User: How does this starting antibody Fv sit on its target, 50S ribosomal protein L23?

Target: MKLVELKQAQKTAISNLKKRRFAELQFYTFKKDRSVIVKLTENAAQLIESGYYNETIDLDDSNAKRTLKTAFGREFPRSHKVYFSSVKAK

Starting design: VH: QVQLVQSGAEVKKPGASVKVSCKASGYTFTNHDIHWVRQAPGQGLEWMGRINPTDGETKYAPRLQDRVTMTRDTSTSTVYMELSSLRSEDTAVYYCARYRLPYEDYWGQGTTVTVSS VL: DVVMTQSPLSLPVTLGQPASISCKSSQSLLSILGDSHLNWFQQRPGQSPRRLIYWASDRDSGVPDRFSGSGSGTDFTLKISRVEAEDVGVYYCMQFFESPITFGQGTRLEIK

Predicted starting complex, target first:
Amino acid sequence: MKLVELKQAQKTAISNLKKRRFAELQFYTFKKDRSVIVKLTENAAQLIESGYYNETIDLDDSNAKRTLKTAFGREFPRSHKVYFSSVKAK
Amino acid sequence: QVQLVQSGAEVKKPGASVKVSCKASGYTFTNHDIHWVRQAPGQGLEWMGRINPTDGETKYAPRLQDRVTMTRDTSTSTVYMELSSLRSEDTAVYYCARYRLPYEDYWGQGTTVTVSS
Amino acid sequence: DVVMTQSPLSLPVTLGQPASISCKSSQSLLSILGDSHLNWFQQRPGQSPRRLIYWASDRDSGVPDRFSGSGSGTDFTLKISRVEAEDVGVYYCMQFFESPITFGQGTRLEIK
């Protein structure tokens, strides 16, 4: 895991929806009590929010940016940095 | 489409408990938290807590945490809110809600609980 | 707990005229990402609440454009540019920055 700026983490997650370089992106607080995970599927993605709120949402072009932004805002409202890990795409 | 259907009205005496049900349909039950919000007559809205249907994890408003219990039954897609040691100020309409941005929020029809002293 | 204070609590309005509702929080609702964790709800008589505005200024799906939200941090405003009969009800602001989630006291909008 690598510690990254929150704004960069959000930007990376949004960018990966188009670029699809990572099959999975994982963002955690230090205690891992709050997280945002983005998994790519065949032609789409799934967001898994856990912590203050718990949601599993299928992402599409119409909702993806707002849904990611909401999850980052709700789970990391006062976090300047988050822990990041990833799984590369094939 | 998404529906949250609650159990019927209840009349209780002080000191009793009440258990309100909320049956979800039209979506994958375990994908979204269910929140409970109550509204005393002529008063505003009060958030009571929420439950994660996947594992039953809860977060309660501190004011109520000693008296409220939320549970779920994944086989019936139903959540329950139980409030114990009832007082007259617990007289309210109790709502369950599925709340998530940017999606539309969905609310149950409300369950009136009357605590008469 | 974050205290949400609305004004006015009662708002009689002439049909077709504008209405404005203020909401103040006891602490900033502004996240590191620059979003204010503030929603507005409408409750028509005899109905469950309905979300109108999220993130202080974004209209929910199906909400008429005569509704608008503004503000940031601690001070927020809901405006109705031209009040219609169907707008009668109680309006609540809600913060979700801190647990527990808390609502304003409500503003009762009536046609005079």

Advisor: The structures and outcomes here are all predictions, with no binding measurements behind them. HC and LC are the binder's heavy and light chains, each numbered sequentially.

HC CDR1 lies along the target strand at Asn54 to Thr56, while HC CDR3 reaches target Ile57 and the helix bearing Arg66 and Thr70. The LC meets that helix too, along with target Leu6, Lys7 and the loop around Pro77. Both chains touch target Tyr53.

User: Does aspartate in place of HC Arg100 make the association less stable?

Advisor: Yes, the predicted association is far less stable. The arginine forms a salt bridge with target Glu49 and rests against Glu55, Ile57 and Thr70. The mutant has no reliable pose, but a short acid near two glutamates probably brings repulsion and loses packing.

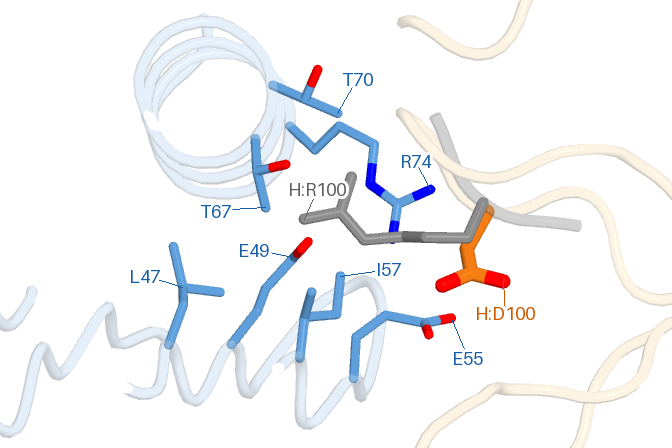
Aspartate (orange) in place of HC Arg100 (gray), overlaid on the earlier pose, with target Glu49, Glu55 and Ile57 in blue. These views use one predicted model apiece and draw its polar contacts as dashes; the description keeps to bonds found in a majority of the models.

User: Might valine in place of LC Tyr54 be expected to bind more poorly?

Advisor: Yes, poorer binding is expected. This framework tyrosine hydrogen-bonds to target Arg66. The mutant's placement is uncertain, though valine has no hydroxyl to offer that arginine.

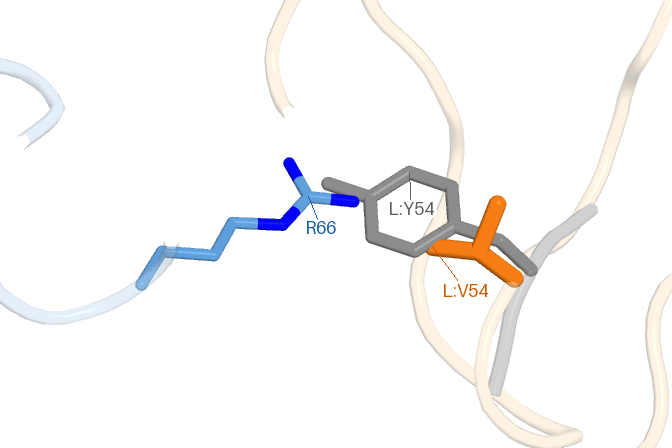
Valine in place of LC Tyr54, with target Arg66.

User: Does tyrosine in place of LC Ile101 weaken binding?

Advisor: Yes, it greatly weakens predicted binding. The isoleucine sits against target Tyr53. No dependable structure emerges for the mutant; perhaps a second aromatic ring is too bulky there.

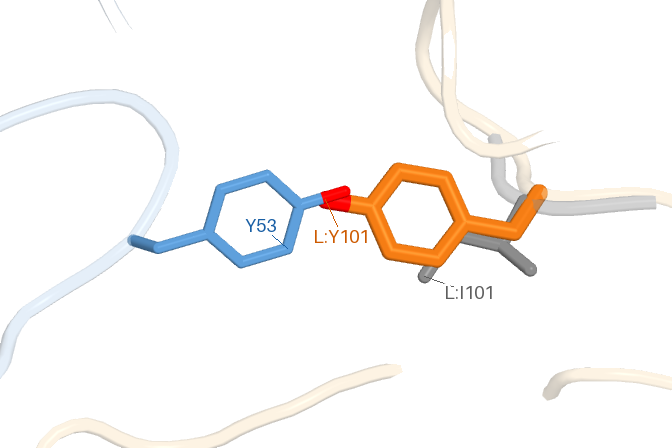
Tyrosine in place of LC Ile101, overlaid on the earlier pose beside target Tyr53.

User: Take asparagine in place of HC Asp33 plus tyrosine in place of LC Phe97. Which binds more strongly, this mutant or the working design?

Advisor: The working design, still the starting one, is predicted to be far stronger. HC Asp33 hydrogen-bonds to the backbone of target Asn54, and LC Phe97 lies against target Pro77 and Arg78. The mutant cannot be placed with confidence, and either replacement could be responsible.

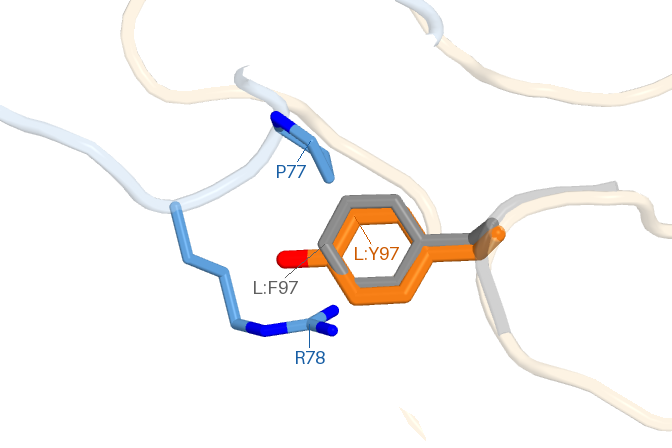
Tyrosine in place of LC Phe97, overlaid on the earlier pose near target Pro77 and Arg78.

User: Does isoleucine in place of LC Ser31 hurt binding?

Advisor: Yes, it hurts modelled binding badly. The serine only grazes target Pro77, so lost contact explains little. The mutant's pose is unresolved, but a branched, nonpolar side chain may crowd the loops here.

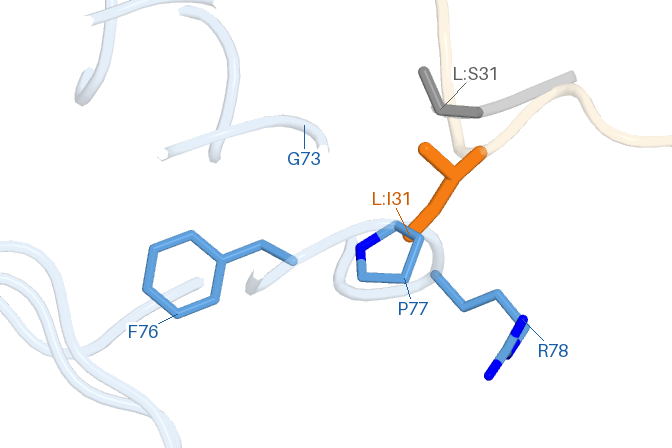
Isoleucine in place of LC Ser31, overlaid on the earlier pose near target Phe76 and Pro77.

User: Does arginine in place of HC Asn31 reduce affinity?

Advisor: Yes, computed affinity decreases. The asparagine touches target Thr56 and pairs with it backbone to backbone. Arginine could in principle keep that hydrogen bond, and without a trustworthy pose the cause stays unclear.

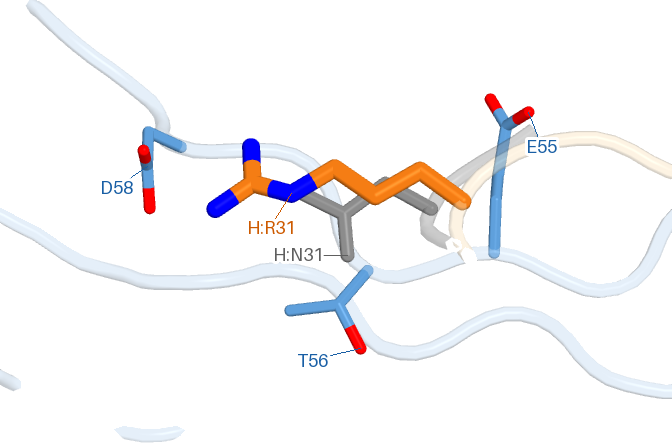
Arginine in place of HC Asn31, with target Glu55, Thr56 and Asp58.

User: Does tyrosine in place of LC His37 make the complex less stable?

Advisor: Yes, far less stable in the prediction. The histidine lies against target Gly73 and hydrogen-bonds to its backbone. Glycine allows a close approach that may leave no room for tyrosine, although the mutant's geometry is uncertain.

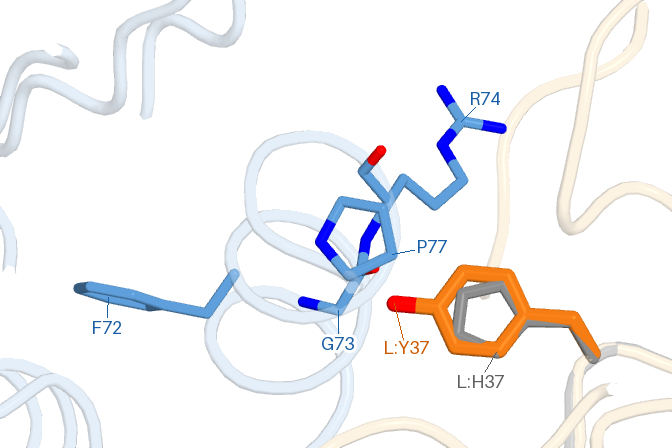
Tyrosine in place of LC His37, overlaid on the earlier pose near target Gly73 and Arg74.

User: Might a mutant with leucine in place of HC Asn52 bind more poorly?

Advisor: Yes, much poorer binding is expected. HC Asn52 rests against target Asn54. The mutant has no clear placement; leucine is similar in size, so the loss of polarity beside the target's amide may be what matters.

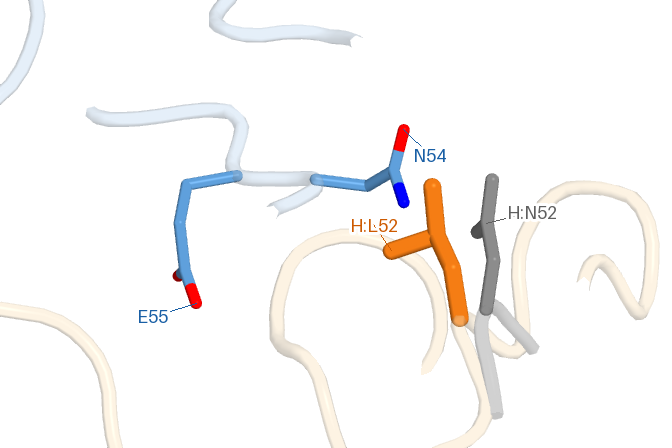
Leucine in place of HC Asn52, overlaid on the earlier pose near target Asn54 and Glu55.

User: Does leucine in place of LC Ser99 weaken binding?

Advisor: No, it greatly strengthens predicted binding. The serine makes no consistent target contact, whereas leucine reaches from CDR3 to target Tyr52 and Tyr53. Covering those aromatic rings with a nonpolar side chain probably accounts for the gain. This mutant becomes the working design.

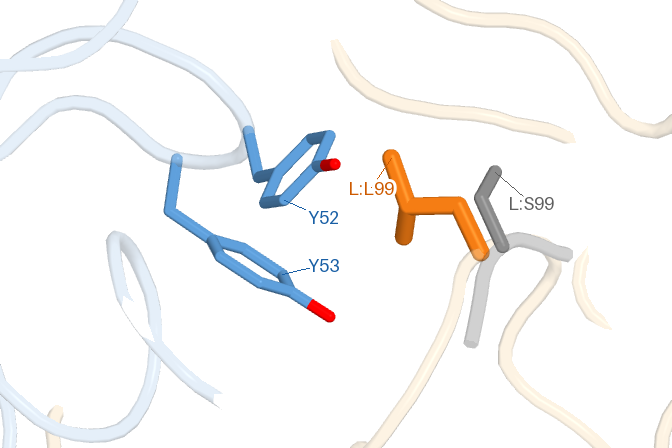
Leucine in place of LC Ser99, with target Tyr52 and Tyr53.

User: Rank asparagine in place of HC Pro102 against the working design: which binds more strongly?

Advisor: The working design, by a wide predicted margin. The proline only brushes target Arg66 and Thr67, and the mutant yields no convincing pose. Proline restricts the backbone, so its value may lie in shaping HC CDR3.

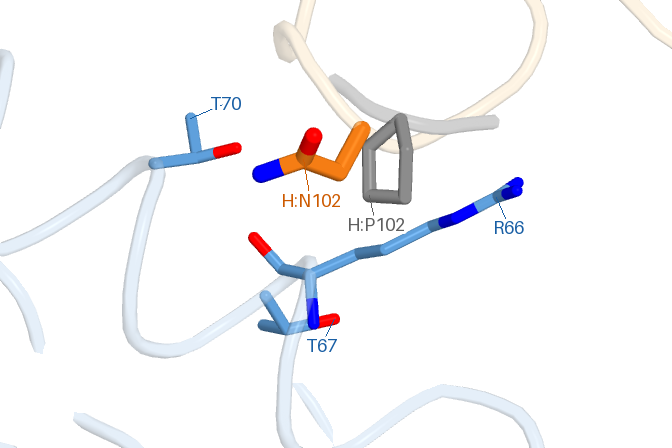
Asparagine in place of HC Pro102, overlaid on the earlier pose near target Arg66 and Thr67.

User: Does serine in place of HC Asp33 hurt binding?

Advisor: Yes, modelled binding suffers severely. Despite the like charge of nearby target Glu55, the aspartate hydrogen-bonds to both the backbone and side chain of target Asn54. The mutant's contacts are uncertain, but serine may be too short to sustain that network.

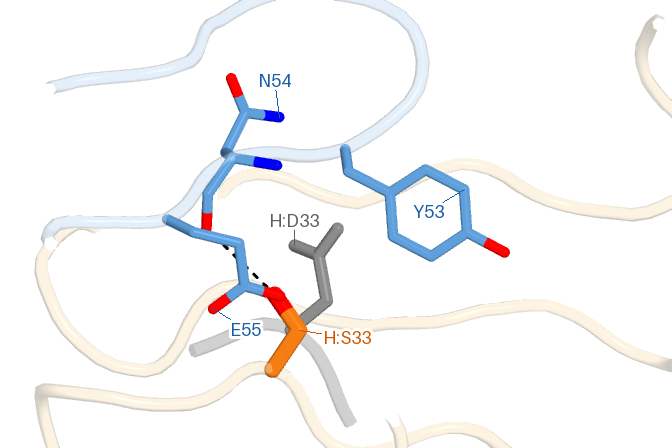
Serine in place of HC Asp33, with target Tyr53, Asn54 and Glu55.

User: Does leucine in place of HC Tyr103 reduce affinity?

Advisor: Yes, computed affinity drops sharply. The tyrosine hydrogen-bonds to target Asn63, while leucine merely skims target Arg74. HC Arg100 also loses its contact with target Ile57, suggesting that the tyrosine helps seat the surrounding loop.

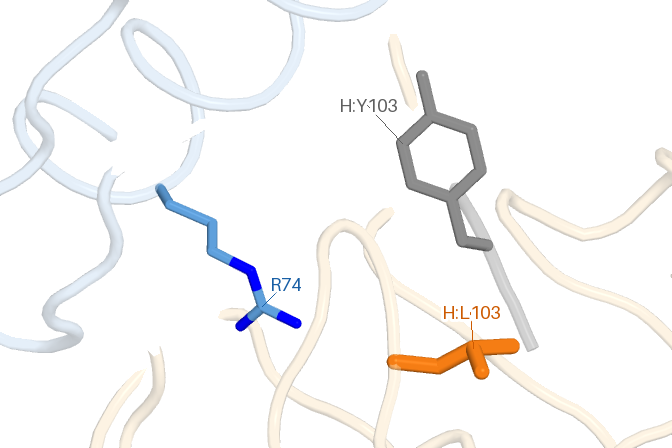
Leucine in place of HC Tyr103 near target Arg74, with the old binder overlaid on the new pose.

User: Does isoleucine in place of LC Leu33 make the association less stable?

Advisor: Yes, predicted stability falls. Leucine nestles against target Leu6, Lys7 and Phe72; isoleucine keeps Leu6 but trades the others for Lys69. LC Leu99 also loses touch with target Tyr52. Since the two side chains are isomers, the position of the branch seems to matter.

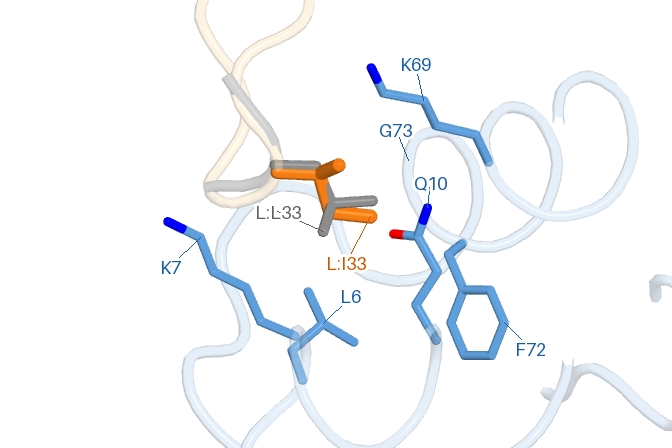
Isoleucine in place of LC Leu33, with target Leu6, Lys7, Lys69 and Phe72.

User: Might tyrosines in place of both HC Arg50 and HC Arg100 give poorer binding?

Advisor: Yes, far poorer binding is expected. HC Arg50 hydrogen-bonds to the target backbone at Gly51 and Tyr52; tyrosine keeps only the Tyr52 bond and leans on Tyr53. HC Tyr100 retains the arginine's contact with target Ile57, adds Glu55 and Arg74, and hydrogen-bonds to Glu49.

Elsewhere, LC His37 loses its bond to target Gly73, and LC Leu99 leaves target Tyr52. The local gains may come at the cost of overall fit, though neither replacement can be blamed alone.

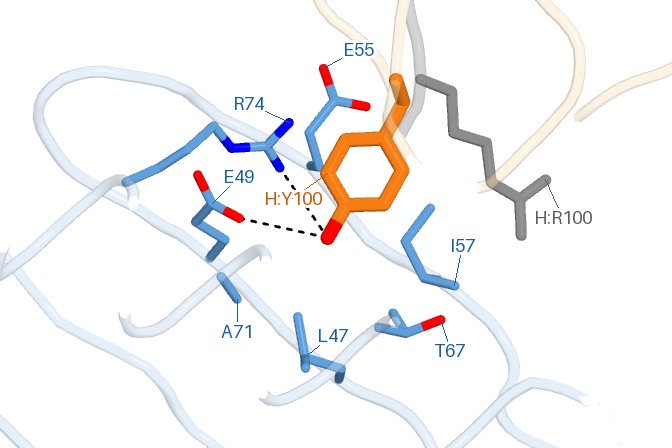
Tyrosine in place of HC Arg100, with target Glu49, Glu55, Ile57 and Arg74.

User: Does valine in place of LC Leu99 weaken binding?

Advisor: Yes, it is predicted to. Leucine lies against target Tyr52 and Tyr53, but the shorter valine hardly reaches Tyr52. The position appears to need length as well as nonpolar character.

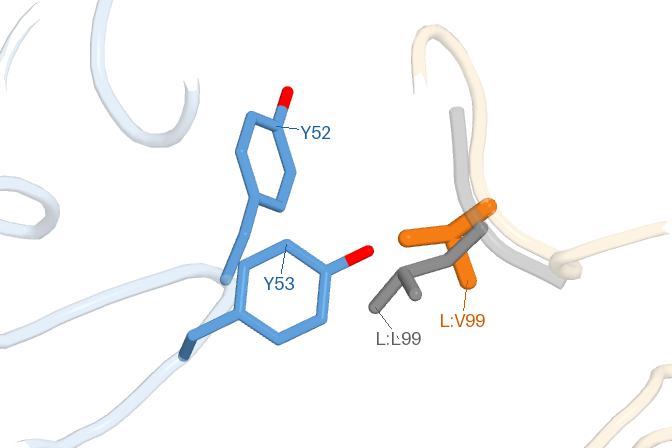
Valine in place of LC Leu99, with target Tyr52 and Tyr53.

User: Rank arginine in place of HC His32 against the working design: which is stronger?

Advisor: The working design is expected to bind much more strongly. The histidine rests on target Glu55 and hydrogen-bonds to it. Arginine offers a complementary charge, yet the mutant has no reliable pose, so the compact ring may simply fit better.

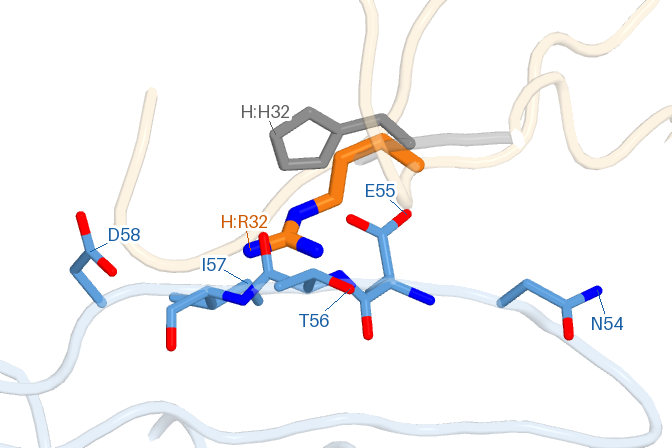
Arginine in place of HC His32, overlaid on the earlier pose near target Glu55 and Ile57.

User: Does asparagine in place of LC Ser31, together with threonine in place of LC Ile32, hurt binding?

Advisor: No, the pair helps predicted binding. Asparagine settles against target Pro77, which serine only grazes. Isoleucine touches target Leu6, Arg78 and His80; threonine gives up Leu6, adds Ser79 and hydrogen-bonds to its backbone. It also makes a backbone bond with target Pro77, as isoleucine does in the starting design, and LC Trp55 gains contact with target Gly73.

Small polar side chains may suit this target loop, but the credit cannot be divided. Both replacements join LC Leu99 in the working design.

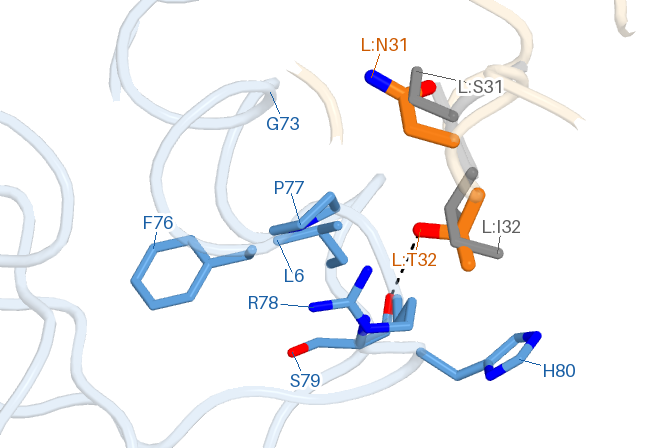
Asparagine and threonine in place of LC Ser31 and Ile32, with target Pro77, Arg78, Ser79 and His80.

User: Does leucine in place of HC Tyr103, with aspartate in place of LC Asn31, reduce affinity?

Advisor: Yes, computed affinity falls steeply. Here the tyrosine touches target Ile57 and Asn63, hydrogen-bonding to the latter, while LC Asn31 rests on target Pro77. The mutant's arrangement is uncertain. The same leucine is very costly alone in the earlier mutant, so this says little about aspartate.

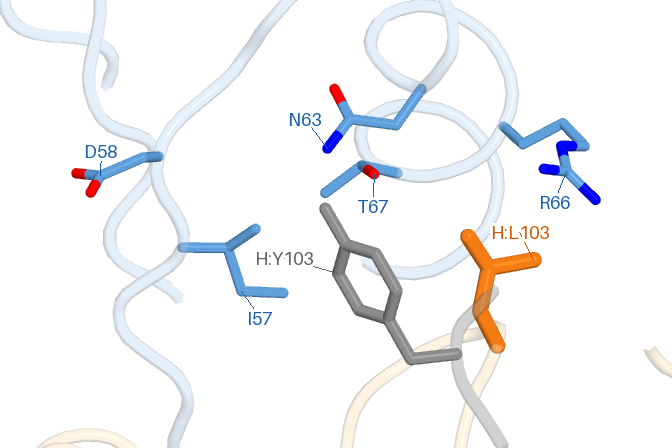
Leucine in place of HC Tyr103, overlaid on the earlier pose near target Ile57 and Asn63.

User: Which design ranks highest overall?

Advisor: The one carrying LC Asn31, Thr32 and Leu99 with the HC unchanged. It is predicted to bind far better than the start, and its interface is modelled with confidence.

Final design: VH: QVQLVQSGAEVKKPGASVKVSCKASGYTFTNHDIHWVRQAPGQGLEWMGRINPTDGETKYAPRLQDRVTMTRDTSTSTVYMELSSLRSEDTAVYYCARYRLPYEDYWGQGTTVTVSS VL: DVVMTQSPLSLPVTLGQPASISCKSSQSLLNTLGDSHLNWFQQRPGQSPRRLIYWASDRDSGVPDRFSGSGSGTDFTLKISRVEAEDVGVYYCMQFFELPITFGQGTRLEIK

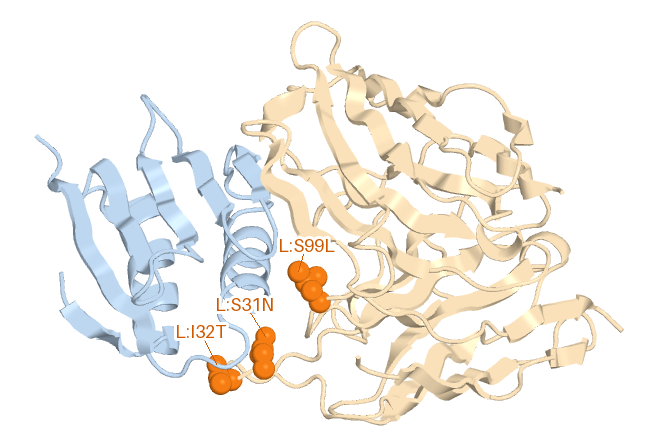
The final complex, with the target pale blue, the binder pale orange and side chains that differ from the start as orange spheres.

User: What does this target want from a binder?

Advisor: The predictions favor aliphatic side chains at target Tyr52 and Tyr53, with LC Leu99 reaching both and LC Ile101 meeting Tyr53. Along target Gly51 to Thr56, they favor the polar set of HC Asn31, His32, Asp33, Arg50 and Asn52. In HC CDR3, they prefer long, basic Arg100, rigid Pro102 and Tyr103 with its bond to target Asn63.

On the target's helices, they favor hydrogen bonds from LC His37 and Tyr54 and the nonpolar shape of LC Leu33. The target loop from Pro77 to His80 appears to suit the small polar pair of LC Asn31 and Thr32.

They count against an acid at HC 100, arginine at HC 31 or 32, tyrosine at LC 37 or 101, a shorter side chain at LC 99, and nonpolar replacements at LC 31, LC 54, HC 52 or HC 103.